Reading substitutions in a minibinder against a putative deoxyribonucleotidase

The starting design is a 63-residue minibinder that rests a strand and a helix against the C-terminal region of its target, a putative 5'(3')-deoxyribonucleotidase from Bacillales. All structures and changes in binding described here are computed, and none is confirmed by measurement.

Target sequence: MKRIAIDMDEVMADTVATHLEWYNRDYHDNLHLTDLHGTTLIQLRPERIREIESYYDKENFFRELKVIEHSQEVIRELSQFYEIFITTAAMEVPASFKAKYEWLLEHFSFLDQMNFVFCGNKSVIHADYLIDDNVKQLDRFRGQGILYTASHNIFETGYVRVNNWHEVREFFVDKERLLDGMDIEREVK

Starting design: RMTAKFLESGDVRVTITDDEATYVFEFPGTGAPERDQAERAASQAYDEYWTLRKARRAAKAAQ

Computed backbone of the complex, before any changes:
């Protein structure tokens, strides 16, 4: 059975939107996700870098992230054809470990927790596919990288791109169903 | 619908037909068992097909 590694932040969890919501609430700003196209909140508000980064140290920031629409349904479907691993570059924010683990147990309880991978460099992950919004992780991954659309990566090229979980289903589940029904022929003549 | 056809050259032709078009891809023969070759070629063809179809539909929606 082939293996799919799936990134948590901005693929399964609505991290950027939540980050933006907390910032706008606290600093009475009205930034929208479209303002983050090709950039990040820190780059747009460099004078607030310490305040913006401090949210990552708050356990409830990660613990209360919203689930990206249809991710639970589609990941459950994928698990019928693939071995599923959830991978997160948690070493960048060690304070997030427990919150991310508990979040995954709550929202993705059908997954095997022994397949949760907390790491920094995803090149060590032995899988056939990686679904990630971070091009640097896709660049170093040895299998096939699949770019999940996020505000910061909208101008990136060079990878198969999926914009939402419906497109993930089309790329993997629909593909497997077509492969199962494929006719194999030999040219006569 | 998807068909993999082994050509006399040993190459594999994959044909994918949907409700809008037919797509044809050809891959060099590898000497591996035929089922393994067909599945690998079909997987690669589907990835290319999916990208092409998505680009075509995006261009059509922009009109």
């Amino acid at each position: 059975m082939k293996r799919i590694a799936i990134d948590m932040d901005e693929v399964m969890a609505d991290t950027v939107a939540t980050h933006l919501e907390w910032y706008n609430r606290d600093y009475h700003d009205n930034l929208h996700l479209t303002d983050l196209h090709g950039t990040t909140l820190i780059q747009l508000r460099p004078e607030r870098i310490r305040e913006i980064e401090s949210y990552y140290d708050k356990e409830n920031f990660f613990r209360e992230l919203k689930v990206i629409e249809h991710s639970q349904e589609v990941i459950r479907e994928l698990s019928q054809f693939y071995e599923i691993f959830i991978t997160t570059a948690a070493m960048e924010v060690p304070a997030s470990f427990k919150a991310k683990y508990e979040w995954l147990l709550e929202h993705f309880s059908f997954l095997d927790q022994m397949n949760f991978v907390f790491c920094g460099n995803k090149s060590v992950i032995h899988a056939d596919y990686l679904i990630d919004d971070n091009v640097k992780q896709l660049d170093r991954f040895r299998g096939q990288g699949i770019l999940y659309t996020a505000s910061h990566n909208i101008f990136e090229t060079g990878y198969v791109r999926v914009n939402n979980w419906h497109e993930v289903r089309e790329f993997f589940v629909d593909k497997e169903r077509l492969l199962d029904g494929m006719d194999i022929e030999r040219e006569v003549k | 619908r998807m068909t993999a056809k082994f050509l006399e050259s040993g190459d594999v032709r994959v044909t994918i037909t949907d409700d809008e078009a037919t797509y044809v891809f050809e891959f060099p023969g590898t000497g591996a068992p035929e089922r393994d070759q067909a599945e690998r070629a079909a997987s690669q063809a589907y990835d290319e097909y999916w990208t092409l179809r998505k680009a075509r539909r995006a261009a059509k929606a922009a009109q």

The binder's first strand pairs with a target strand, with Met2, Ala4 and Phe6 making backbone hydrogen bonds to target Asp183, Glu185 and Glu187. On the binder's helix, Tyr46 and Trp50 lie against target Phe171 and its surroundings, while binder Asp47, Arg53 and Lys54 form salt bridges. All substitutions are in the binder, and each mutant is compared with the parent, the best design so far.

What does R1D/Y46A do? It ranks about the same, so the parent stays. Ala46 gives up the tyrosine's hydrogen bond to the target Glu170 backbone and its packing on Phe171. Binder Ile16 and Tyr49 now meet target Leu178, which may compensate.

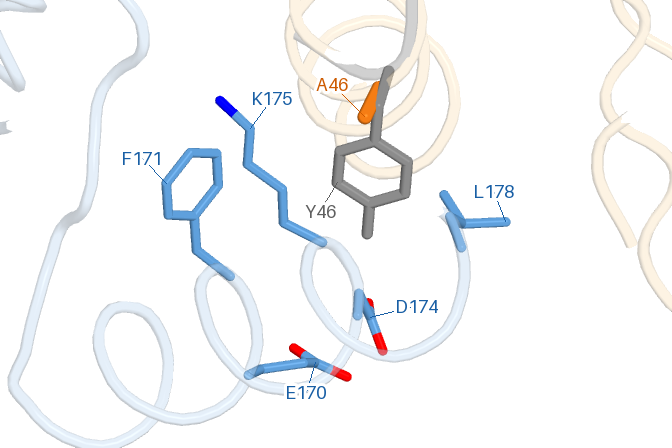
Y46A, with the old side chain gray, the new one orange, and target residues including Glu170, Phe171 and Leu178 blue. The close-ups each come from a single predicted structure, whose polar contacts are dashed; only those that persist from model to model count as bonds in the text.

How does K5R/A42G fare? Predicted affinity holds steady, and neither substitution is kept. Arg5 gains a salt bridge to target Glu185 but leaves Glu187, while Gly42 only grazes target Met182, where alanine packed. These changes may offset each other.

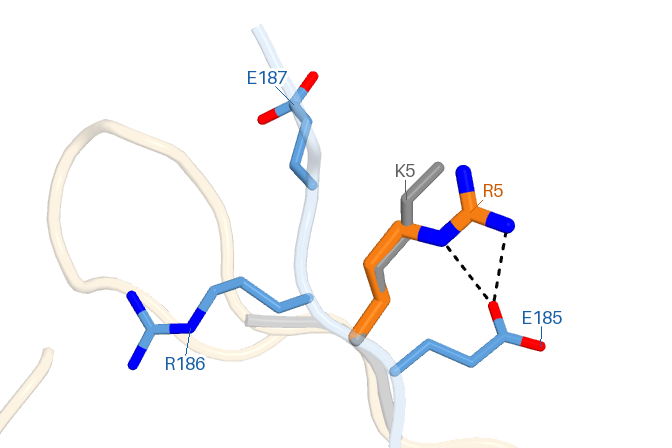
K5R beside target Glu185, Arg186 and Glu187.

Where does E8W/S43Q/D47I rank? About level with the parent, which is retained. The hydrogen bond and salt bridge to target Lys175 disappear, and the new side chains lie against target Glu187, Leu179 and Gln144. Added packing possibly balances the lost polar contacts.

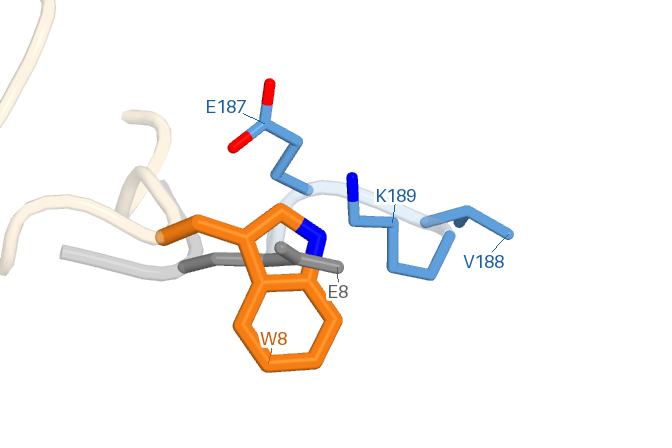
E8W near target Glu187, Val188 and Lys189.

What follows from A4K/T51L? Predicted affinity falls sharply, and the mutant is dropped. Lys4 loses alanine's contact with target Met182 and its backbone bonds to Asp183 and Glu185, and binder Met2 also unpairs. Leu51 scarcely reaches the target. A long side chain at position 4 probably disrupts the strand pairing, although its effect is not isolated.

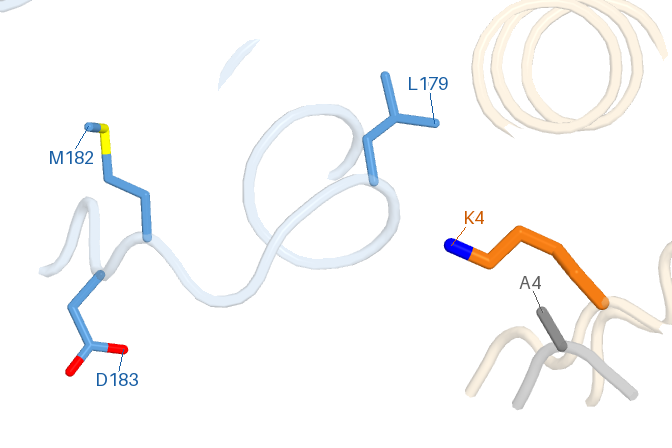
A4K with target Leu179, Met182 and Asp183.

How does E8D/Y46F/K54V compare? It ranks better and becomes the parent. Phe46 lacks the hydroxyl that bonded to target Glu170, but keeps the ring's packing and adds target Asp174. Val54 loses the salt bridge to target Glu167 and the bond to the Arg161 backbone, which binder Trp50 now engages. Binder Arg53 gains a bridge to target Asp174, while Asp8 sits near the like charge of target Glu187. No single substitution can take the credit.

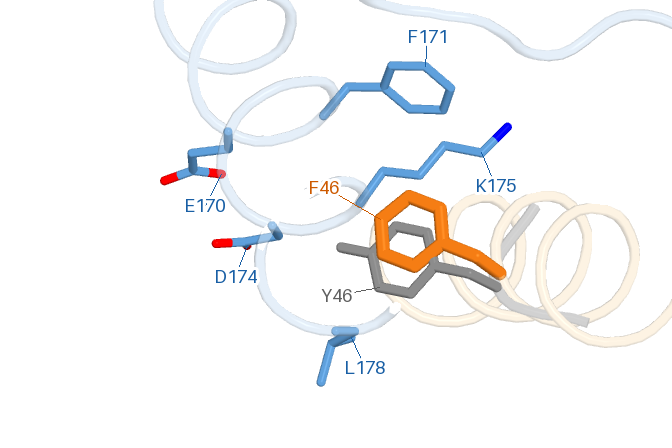
Y46F among target Glu170, Phe171, Asp174, Lys175 and Leu178.

What happens with A4Y/W50I? It ranks far worse and is set aside. The binder cannot be placed reliably, so its new contacts are unknown. Tyrosine may crowd the paired strands, and isoleucine may be too small to replace Trp50 against target Val162, Glu167, Glu170 and Phe171.

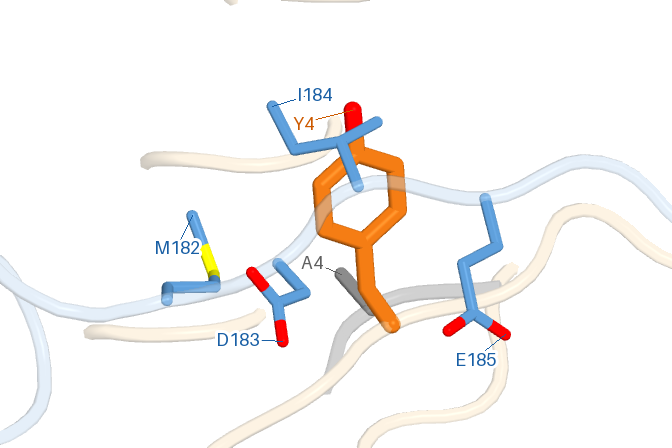
A4Y laid onto the parent's pose, beside target Met182 through Glu185.

What is the effect of E34D/D47N? Predicted affinity is essentially unchanged, and the parent stands. Salt bridges to target Arg186 and Lys175 are lost, but Asn47 still bonds to target Gln144, and the backbone of binder Pro33 picks up Arg186. Neither bridge appears essential.

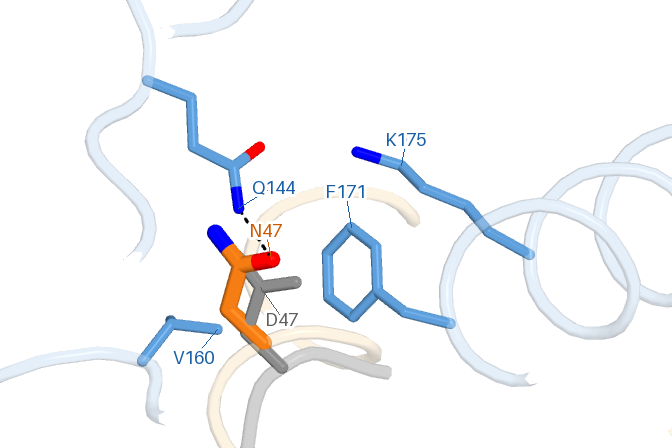
D47N with target Gln144, Val160, Phe171 and Lys175.

How does K5A/F46R turn out? Predicted affinity falls steeply, so the parent remains. No trustworthy arrangement of the complex emerges. Arginine would bring positive charge close to target Lys175 and the nonpolar Phe171 and Leu178, which is plausibly unfavorable. Removing the Lys5 side chain from along the target strand could also contribute.

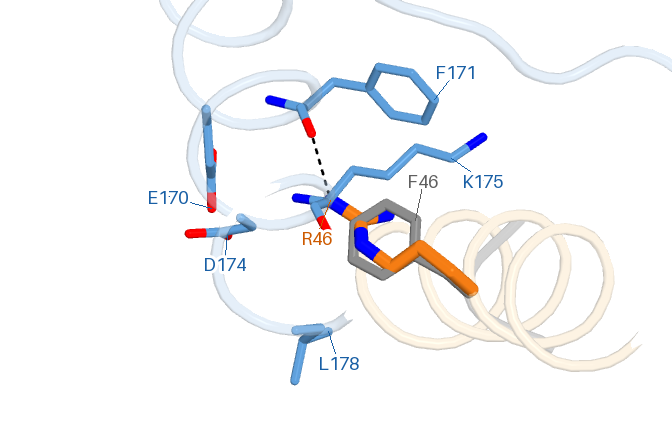
F46R near target Phe171, Lys175 and Leu178.

What about T3V/D8A? The ranking hardly moves, and the mutant is not carried forward. Val3, shaped like threonine, keeps its contacts with target Asp183 and Glu185. Ala8 sheds both the like charge near target Glu187 and the contact with Lys189, while its backbone bond persists.

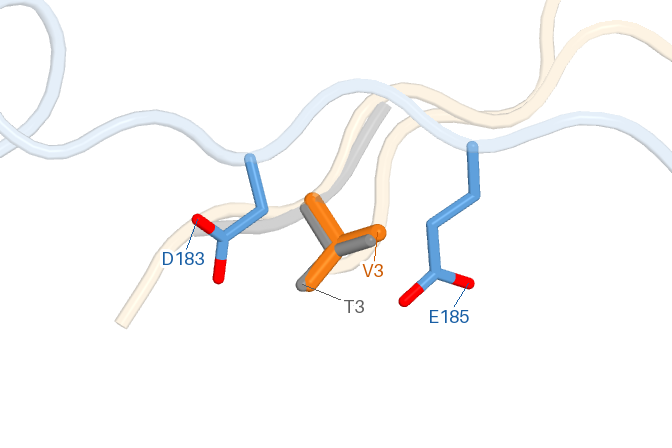
T3V beside target Asp183 and Glu185.

Where does L7F/I16S land? It ranks far worse and is discarded. Phe7 gains packing on target Glu187, Ser16 loses a slight contact with target Leu178, and binder Lys5 leaves target Glu185 and Arg186. These contacts hardly explain so large a drop; serine may weaken the binder's own core.

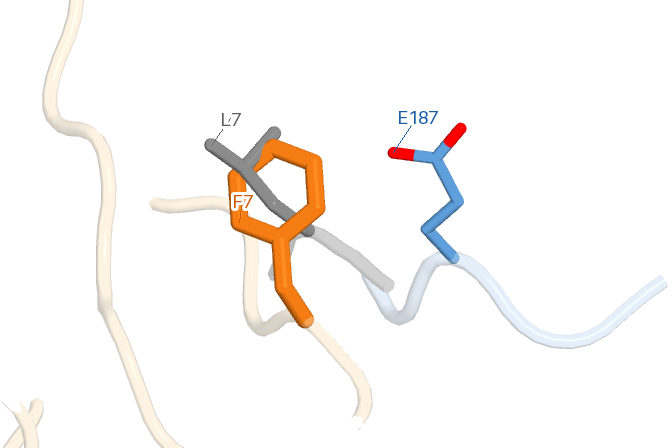
L7F next to target Glu187.

What does F6V/R57M bring? Predicted affinity falls, and the parent is kept. Val6 preserves the backbone pairing but no longer covers target Ile184, and Met57 cannot make the parent's salt bridge to target Glu170. Either loss could matter.

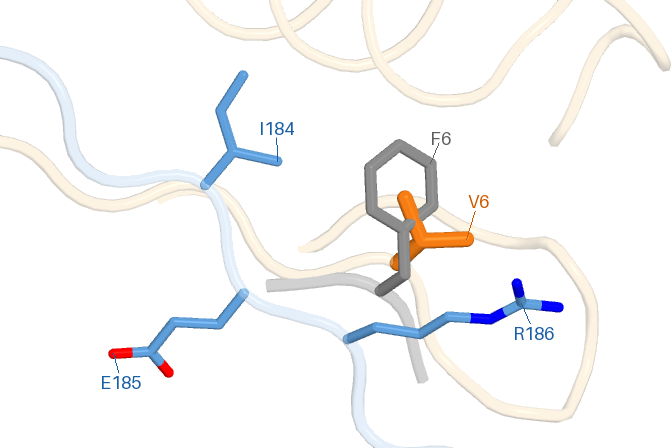
F6V with target Ile184, Glu185 and Arg186.

How does A42G/V54K rank? Better, making it the new parent. The restored Lys54 again bonds to the target Arg161 backbone and pairs with the acidic Glu167, while Gly42 loosens its contact with target Met182. Lysine is the likelier contributor, since A42G appeared earlier in a neutral mutant, but this is an inference.

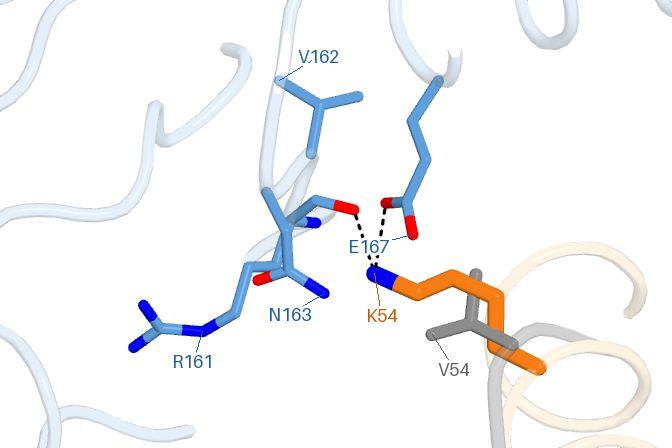
V54K near target Arg161, Asn163 and Glu167.

What results from T3N/D47W? The mutant ranks worse and is left behind. Trp47 spreads across target Tyr129, Gln144, Ile146, Phe171 and their neighbors, but forfeits the hydrogen bond to Gln144 and the bridge to Lys175. Asn3 trades contact with target Asp183 for a hydrogen bond to Glu185. Isoleucine and asparagine were tolerated at position 47, so tryptophan's bulk, or Asn3, is more suspect than the missing charge.

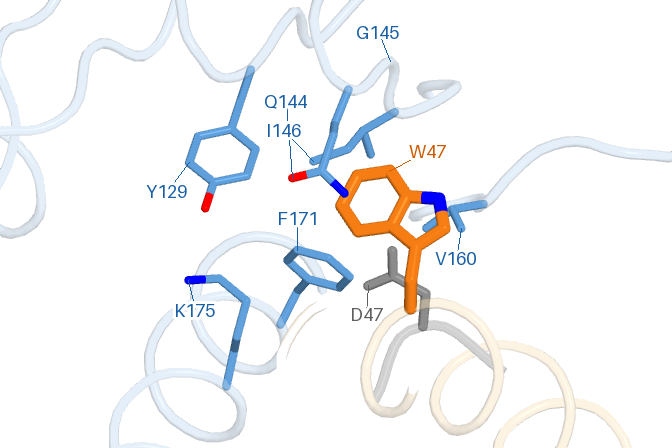
D47W among target Tyr129, Gln144, Val160, Phe171 and Lys175.

What does A4R/R57H do? Predicted affinity falls a long way, leaving the parent in place. Arg4 keeps its backbone bonds, but binder Met2 loses its bond to target Asp183 and its contact with Met182. His57 drops the bridge to target Glu170. A disturbed strand and a missing charge pair may both count.

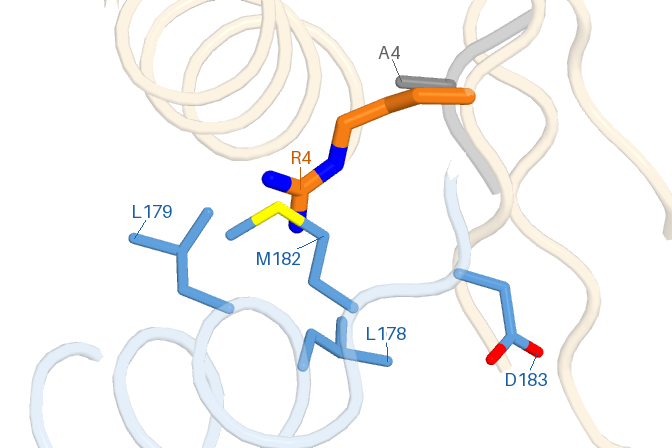
A4R beside target Leu178, Leu179, Met182 and Asp183.

How does T3I/F6L fare? It roughly ties with the parent and is not adopted. Ile3 keeps target Glu185 but leaves Asp183. Leu6, like valine, retains the backbone bonds without packing on target Ile184, which suggests that the fall with F6V/R57M owed more to losing Arg57, or to something particular to valine.

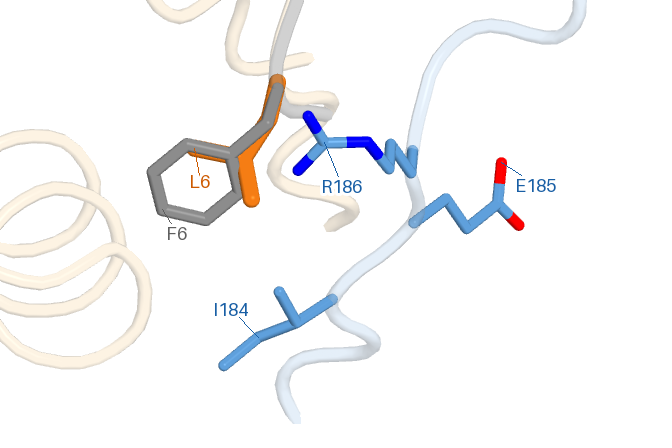
F6L alongside target Ile184, Glu185 and Arg186.

What comes of R1G/E39I? Predicted affinity rises, and both substitutions are kept. Before and after, position 1 only brushes target Leu178, and position 39 only brushes target Leu179 and Met182, so the contacts do not explain the gain. Removing charges near these nonpolar residues might help.

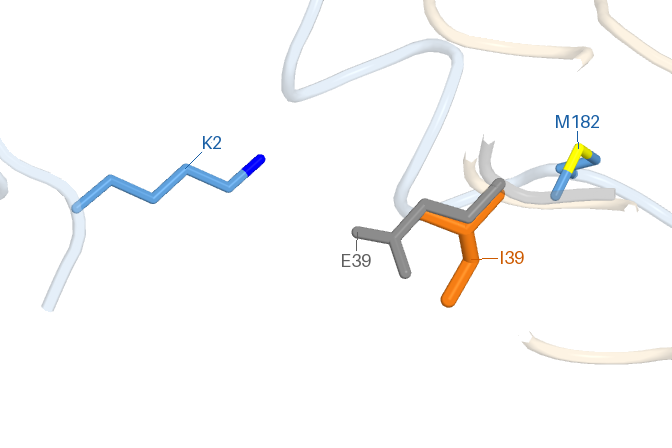
E39I with target Lys2 and Met182.

This mutant is the best design overall. It carries R1G/E8D/E39I/A42G/Y46F, ranks far better than the start, and has a confidently predicted interface.

Final design: GMTAKFLDSGDVRVTITDDEATYVFEFPGTGAPERDQAIRAGSQAFDEYWTLRKARRAAKAAQ

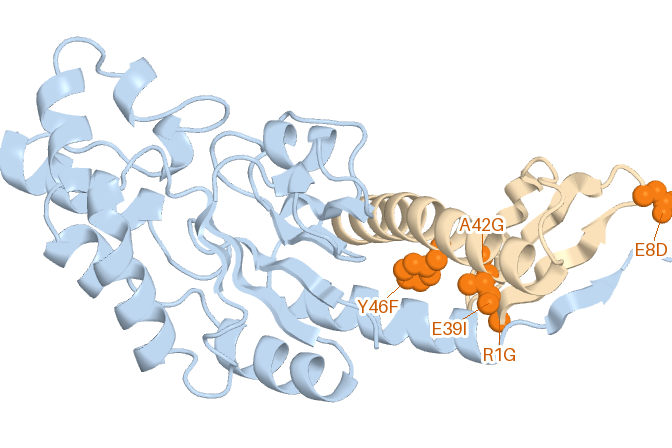
The final complex, with the target pale blue, the binder pale orange, and side chains that differ from the start as orange spheres.

The predictions favor a binder whose positions 2, 4 and 6 pair through the backbone with target Asp183 to Glu187. Position 4 seems to need a small side chain against target Met182: every mutant with lysine, tyrosine or arginine there ranks far worse, though each has a second substitution. Binder position 6 accepts phenylalanine or leucine, and position 8 tolerates varied side chains.

On the binder's helix, the favored set is Phe46 and Trp50 around target Phe171, with positive residues at 53, 54 and 57 facing target Glu167, Glu170 and Asp174. Alanine is tolerated at binder position 46, and moderately sized residues suit 47. On the evidence of paired substitutions, the predictions disfavor bulk at 4, arginine at 46, tryptophan at 47, and giving up the binder's Ile16, Trp50 or Arg57.